# Side-chain requirements for a minibinder against a Nitrospirota IrrE N-terminal-like domain

An exposed β-strand offers a binder backbone hydrogen bonds, but the side chains around it must also be accommodated. At this site on an IrrE N-terminal-like domain-containing protein from Nitrospirota, aliphatic residues and glycines lie among arginines, a lysine and a glutamate. The chemical problem was to cover the nonpolar surface without leaving the neighbouring charges deprived of both water and partners.

The target sequence, possibly one domain of the protein, was: MHRSRPIKITLADLEQLAQTLSIKVSYENLKTSRGGSCRVRETRRIIINKHLPNSEKINLLAKELGEFELAGLDIPEPVRKKIERESREKGREGNQ

The starting 64-residue minibinder was: SEERRRIERNIAHVRASFARDRADPNVKRAVIKGPGYELNFPVSPASLGEIERIILRFLRELLQ

Predicted starting complex, target first:
């Protein structure tokens, strides 16, 4: 990037990456839960609370994609940075 | 078939795990790991039932 302005990624950008990884993304009523992931045999799913604001869906999907194998993929830099950021925040890192 | 029986065992394991989680008022995550399946979900007492129903629905669809 030759600009300092952050590039906003969309939910579709992350959904397309999930499709490349053969990961199903489902939107369900999860009540108070934001979402999570599961794998049954060859089927991998990320399940997101359909009632989250779009910005929260983006944050969660990026975080969950960081739990899956991304090695060897040609991922657009803004998407990769978003995934890395959200994956780091998941861990509670001992920072605030 | 052998795959049907495996999926049925996965269903039984999920039900047992959620039953245990329902008895825990401090539960924060539903974490299940078994042969050929994994589940990792943040949960609360208010969301456990719906999350279990959704996961079981996905597993049962594999039997169809």
């Amino acid at each position: 990037m030759h600009r300092s302005r952050p590039i906003k990624i969309t939910l579709a950008d992350l959904e397309q990456l999930a499709q490349t990884l053969s990961i199903k993304v489902s939107y369900e009523n999860l009540k108070t839960s934001r979402g999570g992931s599961c794998r049954v045999r060859e089927t991998r799913r990320i399940i997101i609370n359909k009632h989250l604001p779009n910005s929260e869906k983006i944050n969660l999907l990026a975080k969950e994609l960081g739990e899956f194998e991304l090695a060897g993929l040609d991922i657009p830099e803004p998407v990769r940075k978003k995934i890395e950021r959200e994956s780091r925040e998941k861990g509670r890192e001992g920072n605030q | 078939s052998e795959e049907r029986r495996r999926i049925e065992r996965n269903i039984a394991h999920v039900r047992a795990s959620f039953a245990r989680d329902r008895a825990d008022p401090n539960v924060k995550r539903a974490v299940i790991k078994g042969p050929g399946y994994e589940l990792n979900f943040p949960v609360s007492p208010a969301s456990l039932g719906e999350i279990e129903r959704i996961i079981l629905r996905f597993l049962r669809e594999l039997l169809q």

Nothing was measured in the laboratory; all structures and effects on binding were computed.

In the starting model, the binder's second strand paired with target Ser37 and Arg39, while its second helix lay across target Glu28, Val40, Arg45 and Ile47. Each candidate was made from, and compared with, the best design up to that point, called the baseline. All substitutions were in the binder.

## 1. Glu3Ala/Phe58Arg

Binder Glu3, in the first helix, formed a salt bridge with target Arg41, and Phe58, in the second, rested against target Arg45 and Ile47. Replacing both reduced predicted binding. Ala3 made no stable contact, while Arg58 paired with target Glu28 but sat close to the positive charge of target Arg45. Repulsion, poorer nonpolar packing and the missing Glu3 bridge may all have contributed.

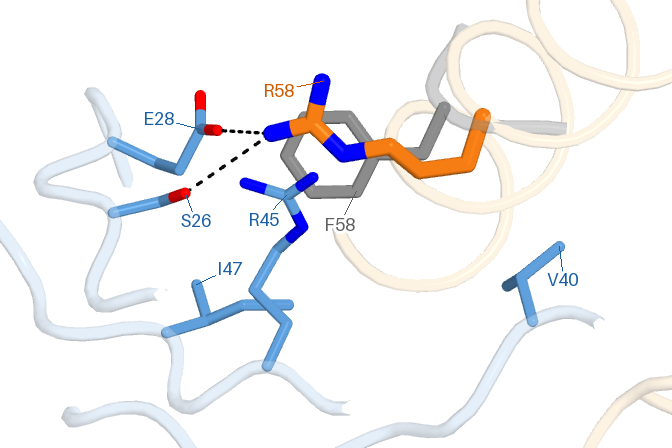
Phe58Arg is shown with target Glu28, Arg45 and Ile47, with the old side chain gray, the new one orange and target residues blue. Only one of the repeated predictions is pictured each time, with dashes for its possible hydrogen bonds; the text goes by what most predictions agree on, which may be fewer bonds.

## 2. Ile51Gln

Ile51, in the binder's second helix, only grazed target Leu30 and Ser33. Glutamine was predicted to be harmful. It retained a marginal contact with Ser33, but hydrogen bonds from binder Pro42 and Ser44 to the target loop disappeared. The nonpolar isoleucine may have helped position this end of the binder.

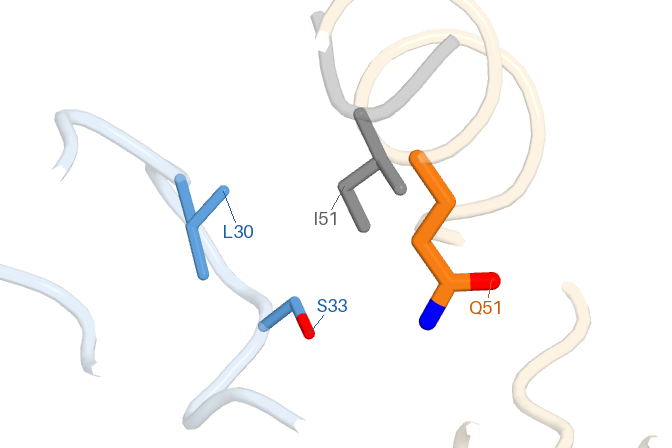
Ile51Gln is shown beside target Leu30 and Ser33.

## 3. Leu39Val/Glu50Ala

Leu39, in the binder's pairing strand, lightly touched target Ser37 and Cys38, and Glu50, in the second helix, lay against target Lys31. Predicted binding was improved, and this candidate became the baseline. Val39 kept the same faint contacts, and Ala50 just reached target Asn29 and Lys31. The contacts did not explain the gain. Valine generally favors strands and alanine helices, so either might have supported the fold.

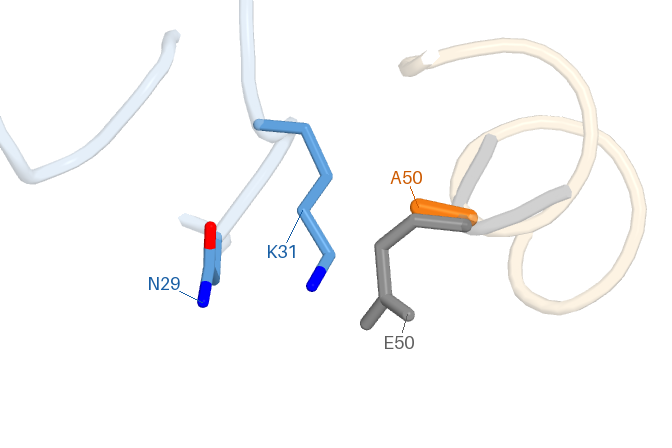
Glu50Ala is shown with target Asn29 and Lys31.

## 4. Arg29His/Ile54Arg/Leu62Ile

Arg29, in the binder's first strand, had no consistent partner on the target. In the second helix, Ile54 met target Glu28, and Leu62 met target Val40 and Arg41. The three substitutions greatly reduced predicted binding. No reliable bound arrangement emerged, so new contacts could not be assigned. Placing arginine near the site's nonpolar residues was one possible cause.

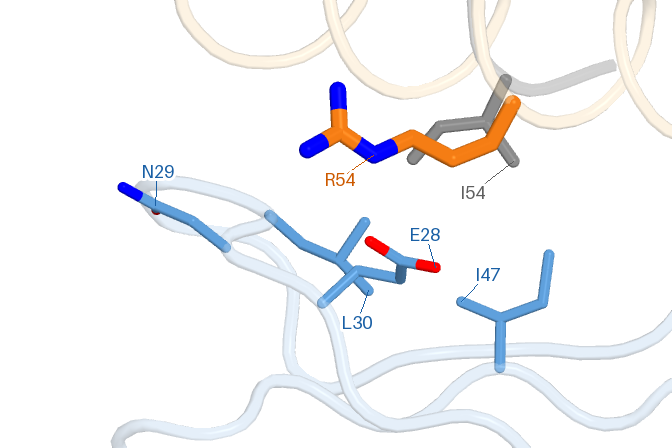
Ile54Arg is shown with target Glu28, Asn29, Leu30 and Ile47.

## 5. Arg29Thr/Gly36Tyr/Leu62Met

The binder's loop residue Gly36 shared a backbone hydrogen bond with target Arg41. It was replaced along with the unengaged Arg29 and with Leu62, which covered target Val40 and Arg41. The combination was predicted to be harmful. Tyr36 kept the hydrogen bond and leaned on Arg41, but Met62 lost the Val40 contact. Poorer coverage of that valine, or strain in a loop suited to glycine, could have been responsible.

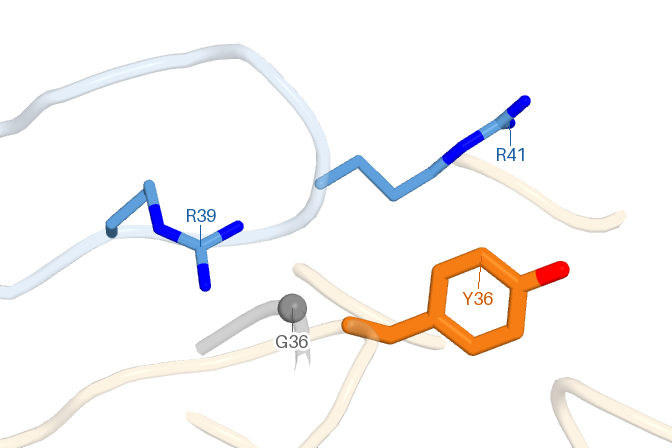
Gly36Tyr is shown near target Arg39 and Arg41.

## 6. Gly36Trp/Val39Pro/Arg57Asn

In the baseline, Gly36 bonded to the backbone of target Arg41, Val39 skimmed target Ser37 and Cys38, and Arg57, in the second helix, formed a salt bridge with target Glu28. Predicted binding was sharply reduced. Trp36 preserved the backbone bond and added packing against Arg41, but Asn57 had no lasting contact. Besides the lost bridge, proline probably disturbed the pairing strand, since it lacks an amide hydrogen and restricts the backbone.

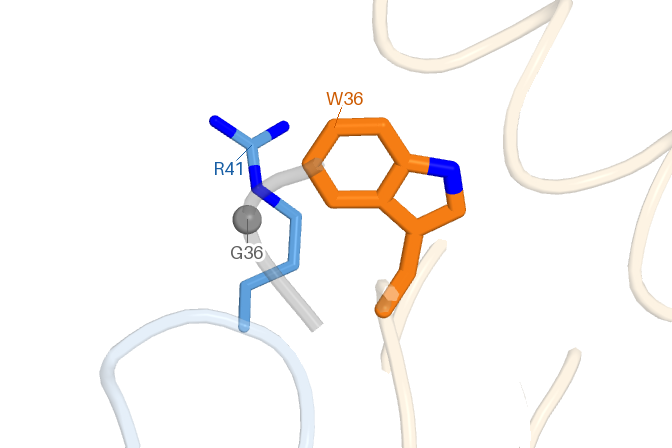
Gly36Trp is shown with target Arg41, with the old binder superimposed on the new pose.

## 7. Arg57Glu

This substitution reversed the charge of the binder residue paired with target Glu28. It was predicted to be harmful. Glu57 made no steady contact with the target, as might be expected of one carboxylate facing another. Because the change was made alone, it supported the inference that the salt bridge was useful.

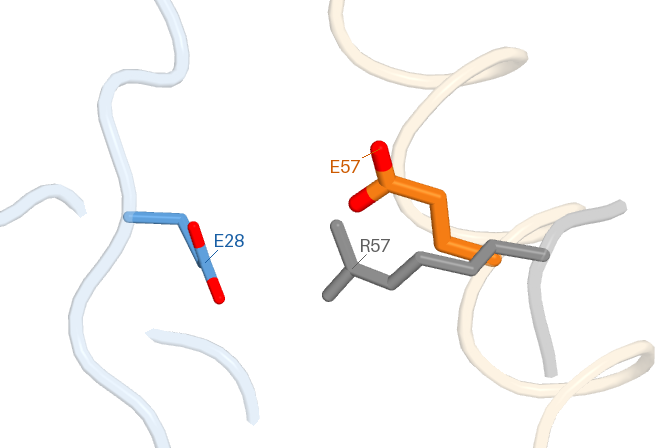
Arg57Glu is shown with target Glu28.

## 8. Tyr37Ala/Ile54Val/Phe58Leu

Three binder side chains were made smaller. Tyr37, in the pairing strand, only brushed target Arg39 and Val40 in the baseline; Ile54 touched target Glu28; and Phe58 covered target Cys38, Arg45 and Ile47. Together the substitutions improved predicted binding, and all were carried forward.

Ala37 remained peripheral, Val54 reached target Glu28 and Ile47, and Leu58 settled against target Val40 and Arg45. Binder Asn10 gained a hydrogen bond to target Arg41, although the backbone bond between binder Asn40 and target Ser37 was lost. Smaller side chains may have let the helix seat more comfortably, but no single substitution could be credited.

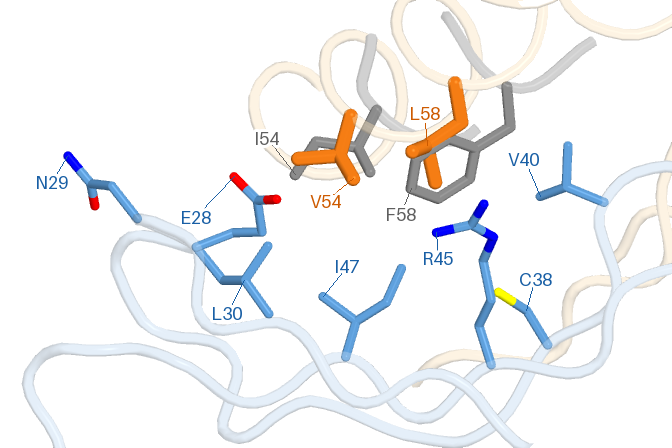
Phe58Leu and Ile54Val are shown with target Glu28, Cys38, Val40, Arg45 and Ile47.

## 9. Ala37Ile/Ala50Glu/Arg57Lys

Binder Ala37 lay at the fringe of target Arg39 and Val40, Ala50 now rested on target Leu30, and Arg57 paired with target Glu28. With all three replaced, predicted binding was essentially unchanged, and the baseline was kept. Ile37 packed against target Val40, Glu50 contacted target Leu30 and Lys31, and Lys57 maintained the salt bridge. Lysine thus appeared able to stand in for arginine, although offsetting effects could not be excluded.

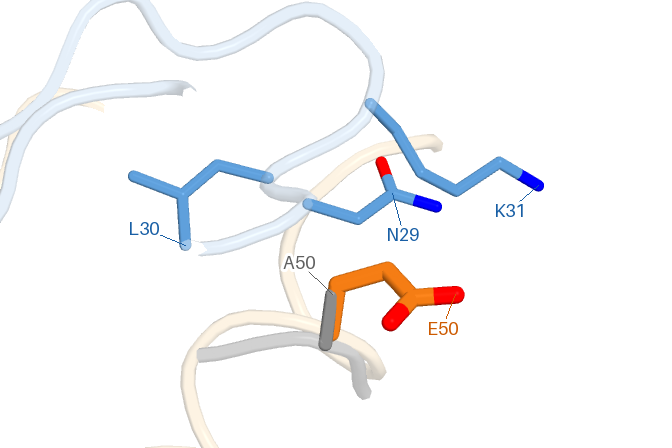
Ala50Glu is shown with target Asn29, Leu30 and Lys31.

## 10. Pro35Asp/Pro42His/Ser47Gln

The binder's loop residue Pro35 made a backbone hydrogen bond to target Arg39. Target Ser33 was touched lightly by Pro42 of the pairing strand and more fully by Ser47 of the second helix. This set was predicted to be very harmful. Asp35 lost the Arg39 bond, His42 bonded to Ser33 through its backbone, and Gln47 bonded to target Thr32, which binder Ser44 released. Removing two prolines may have loosened both ends of the strand.

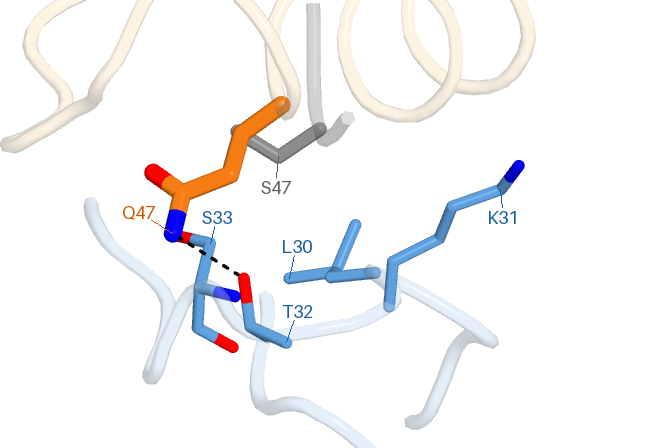
Ser47Gln is shown beside target Leu30, Lys31, Thr32 and Ser33.

## 11. Ala50Gly

The methyl group of binder Ala50, a residue that sat against target Leu30, was removed. Predicted binding was reduced. Gly50 scarcely reached the leucine, and no other contacts changed. The cost probably reflected the loss of a small hydrophobic contact, glycine's tendency to destabilize helices, or both.

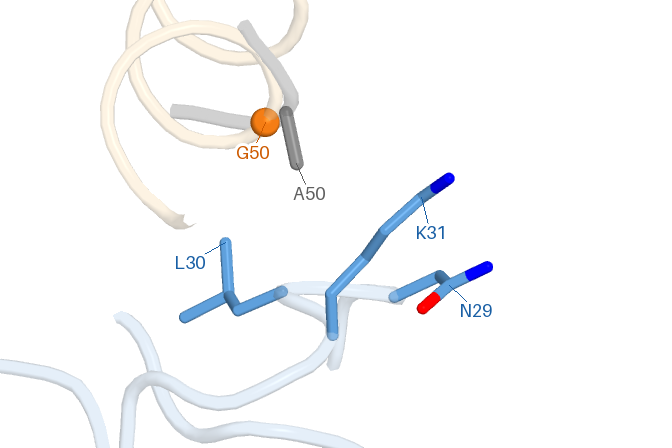
Ala50Gly is shown with target Asn29, Leu30 and Lys31.

## 12. Pro35Tyr/Ile55Tyr/Arg57Ala

Ile55, in the binder's second helix, made glancing contacts with target Cys38, Val40 and Ile47, while Pro35 and Arg57 engaged target Arg39 and Glu28, respectively. A large reduction in predicted binding followed their replacement. Tyr55 pressed against Cys38 and Val40 and hydrogen-bonded to the backbone of Arg39, but neither Tyr35 nor Ala57 held on to the target. Those losses may have outweighed the new contacts, or the ring at position 55 may itself have crowded the interface.

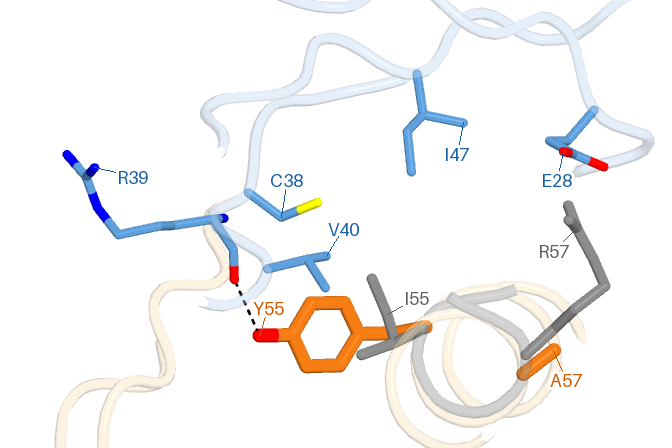
Ile55Tyr and Arg57Ala are shown with target Glu28, Cys38, Arg39, Val40 and Ile47.

## 13. Glu3Arg/Ala46Gln/Leu62Glu

Target Arg41 received a salt bridge from binder Glu3 and packing from Leu62, whereas Ala46, early in the second helix, hardly touched target Lys31 and Thr32. The substitutions were predicted to be harmful. Gln46 stayed marginal and Glu62 gained a bridge to target Arg45, but Arg3 brought a positive charge near Arg41, which lost its contacts with binder Asn10 and Leu59. The less favorable setting for that arginine was a plausible cause.

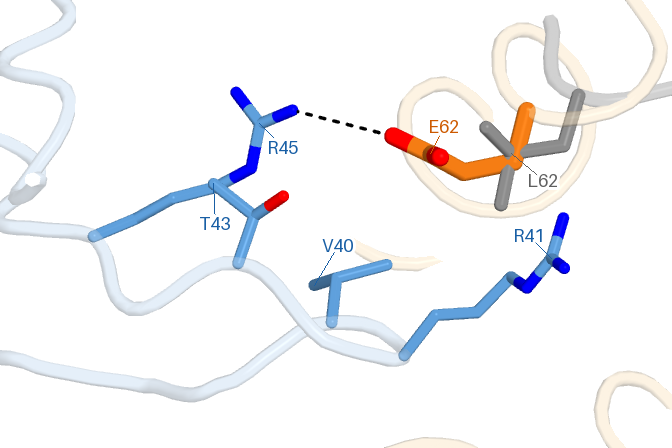
Leu62Glu is shown with target Val40, Arg41, Thr43 and Arg45.

## 14. Asn10Gln/Ala50Glu/Arg57Ser

Asn10, in the binder's first helix, hydrogen-bonded to target Arg41, while Ala50 and Arg57 met target Leu30 and Glu28, respectively. Changing all three strongly reduced predicted binding. Gln10 lost the hydrogen bond, Glu50 shifted to target Lys31, and Ser57 found no stable partner. Since Glu50 had been tolerated in candidate 9, the missing salt bridge was the likelier cause, perhaps compounded by the change at position 10.

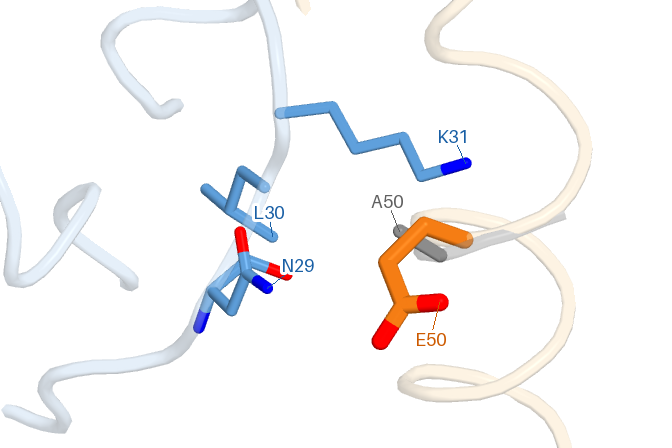
Ala50Glu is shown beside target Asn29, Leu30 and Lys31.

## 15. Glu38Gln/Arg57Val

Glu38, in the binder's pairing strand, held target Arg39 through a backbone hydrogen bond, packing and a salt bridge, and Arg57 bridged to target Glu28. Neutralizing both was predicted to be harmful. Gln38 kept the backbone bond and packing without the ion pair, and Val57 had no persistent contact. Charge pairing therefore seemed to matter, although the two bridges could not be weighed separately.

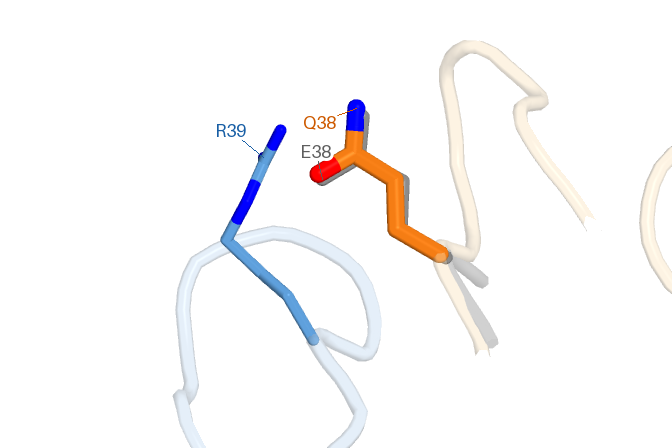
Glu38Gln is shown with target Arg39.

## 16. Val54Ile

Binder Val54, which contacted target Glu28 and Ile47, was returned to isoleucine. The substitution was predicted to be helpful and entered the baseline. Ile54 itself packed only against Glu28, but binder Asn40 regained its backbone bond to target Ser37, Phe41 met the same serine, and Ile55 met target Cys38. Binder Asn10 and Leu59 let go of target Arg41.

The extra carbon may have favored a closer fit along the middle of the strand. The result also suggested that candidate 8 owed its gain to one or both of its other substitutions.

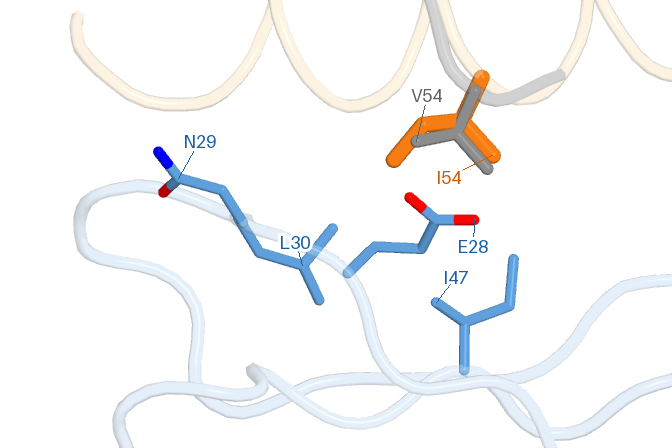
Val54Ile is shown with target Glu28, Asn29, Leu30 and Ile47.

## 17. Phe41Tyr

Phe41, in the binder's pairing strand, lay over target Gly35, Gly36, Ser37 and Ile47. Adding a hydroxyl to the ring reduced predicted binding. Tyr41 kept only target Gly36 and Ser37, and the backbone hydrogen bonds from binder Asn40 and Pro42 were lost. The glycines apparently left room for a flat ring, but the polar extension may have displaced it.

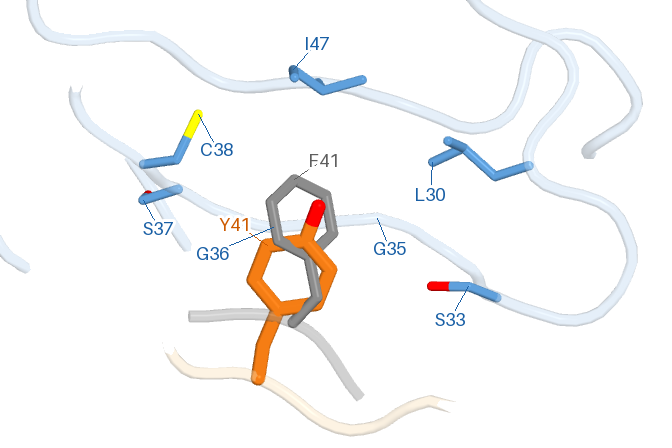
Phe41Tyr is shown with target Leu30, Gly35, Gly36, Ser37 and Ile47.

## The preferred design and the requirements of the site

Candidate 16 was the best design overall. It differed from the start by Tyr37Ala/Leu39Val/Glu50Ala/Phe58Leu, its interface was modelled with confidence, and its predicted binding was greatly improved.

Its sequence was: SEERRRIERNIAHVRASFARDRADPNVKRAVIKGPGAEVNFPVSPASLGAIERIILRLLRELLQ

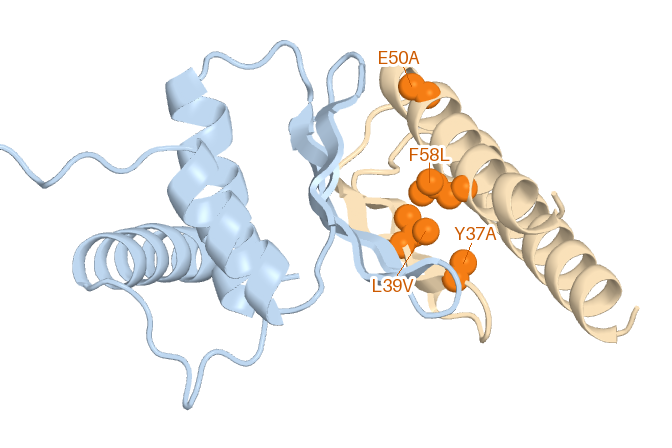
The final complex is shown with the target pale blue, the binder pale orange and side chains that differ from the start as orange spheres.

The predictions favored a binder whose backbone at positions 36, 38 and 40 paired with target Arg41, Arg39 and Ser37, with phenylalanine at position 41 covering the target's glycines and Ile47. They also favored complementary charges: arginine, or possibly lysine, at position 57 for target Glu28 and, on evidence from combined substitutions only, glutamates at positions 3 and 38 for target Arg41 and Arg39.

Along the binder's second helix, the preferred packing residues were aliphatic: alanine at 50, isoleucine at 51 and 54 and, less certainly, isoleucine at 55 and leucine at 58 and 62. Single substitutions argued against tyrosine at 41, glycine at 50, glutamine at 51 and a negative charge at 57. Combined substitutions further cautioned against arginine at 3, 54 or 58, aromatic residues at 36 or 55, proline at 39, and removal of the prolines flanking the pairing strand.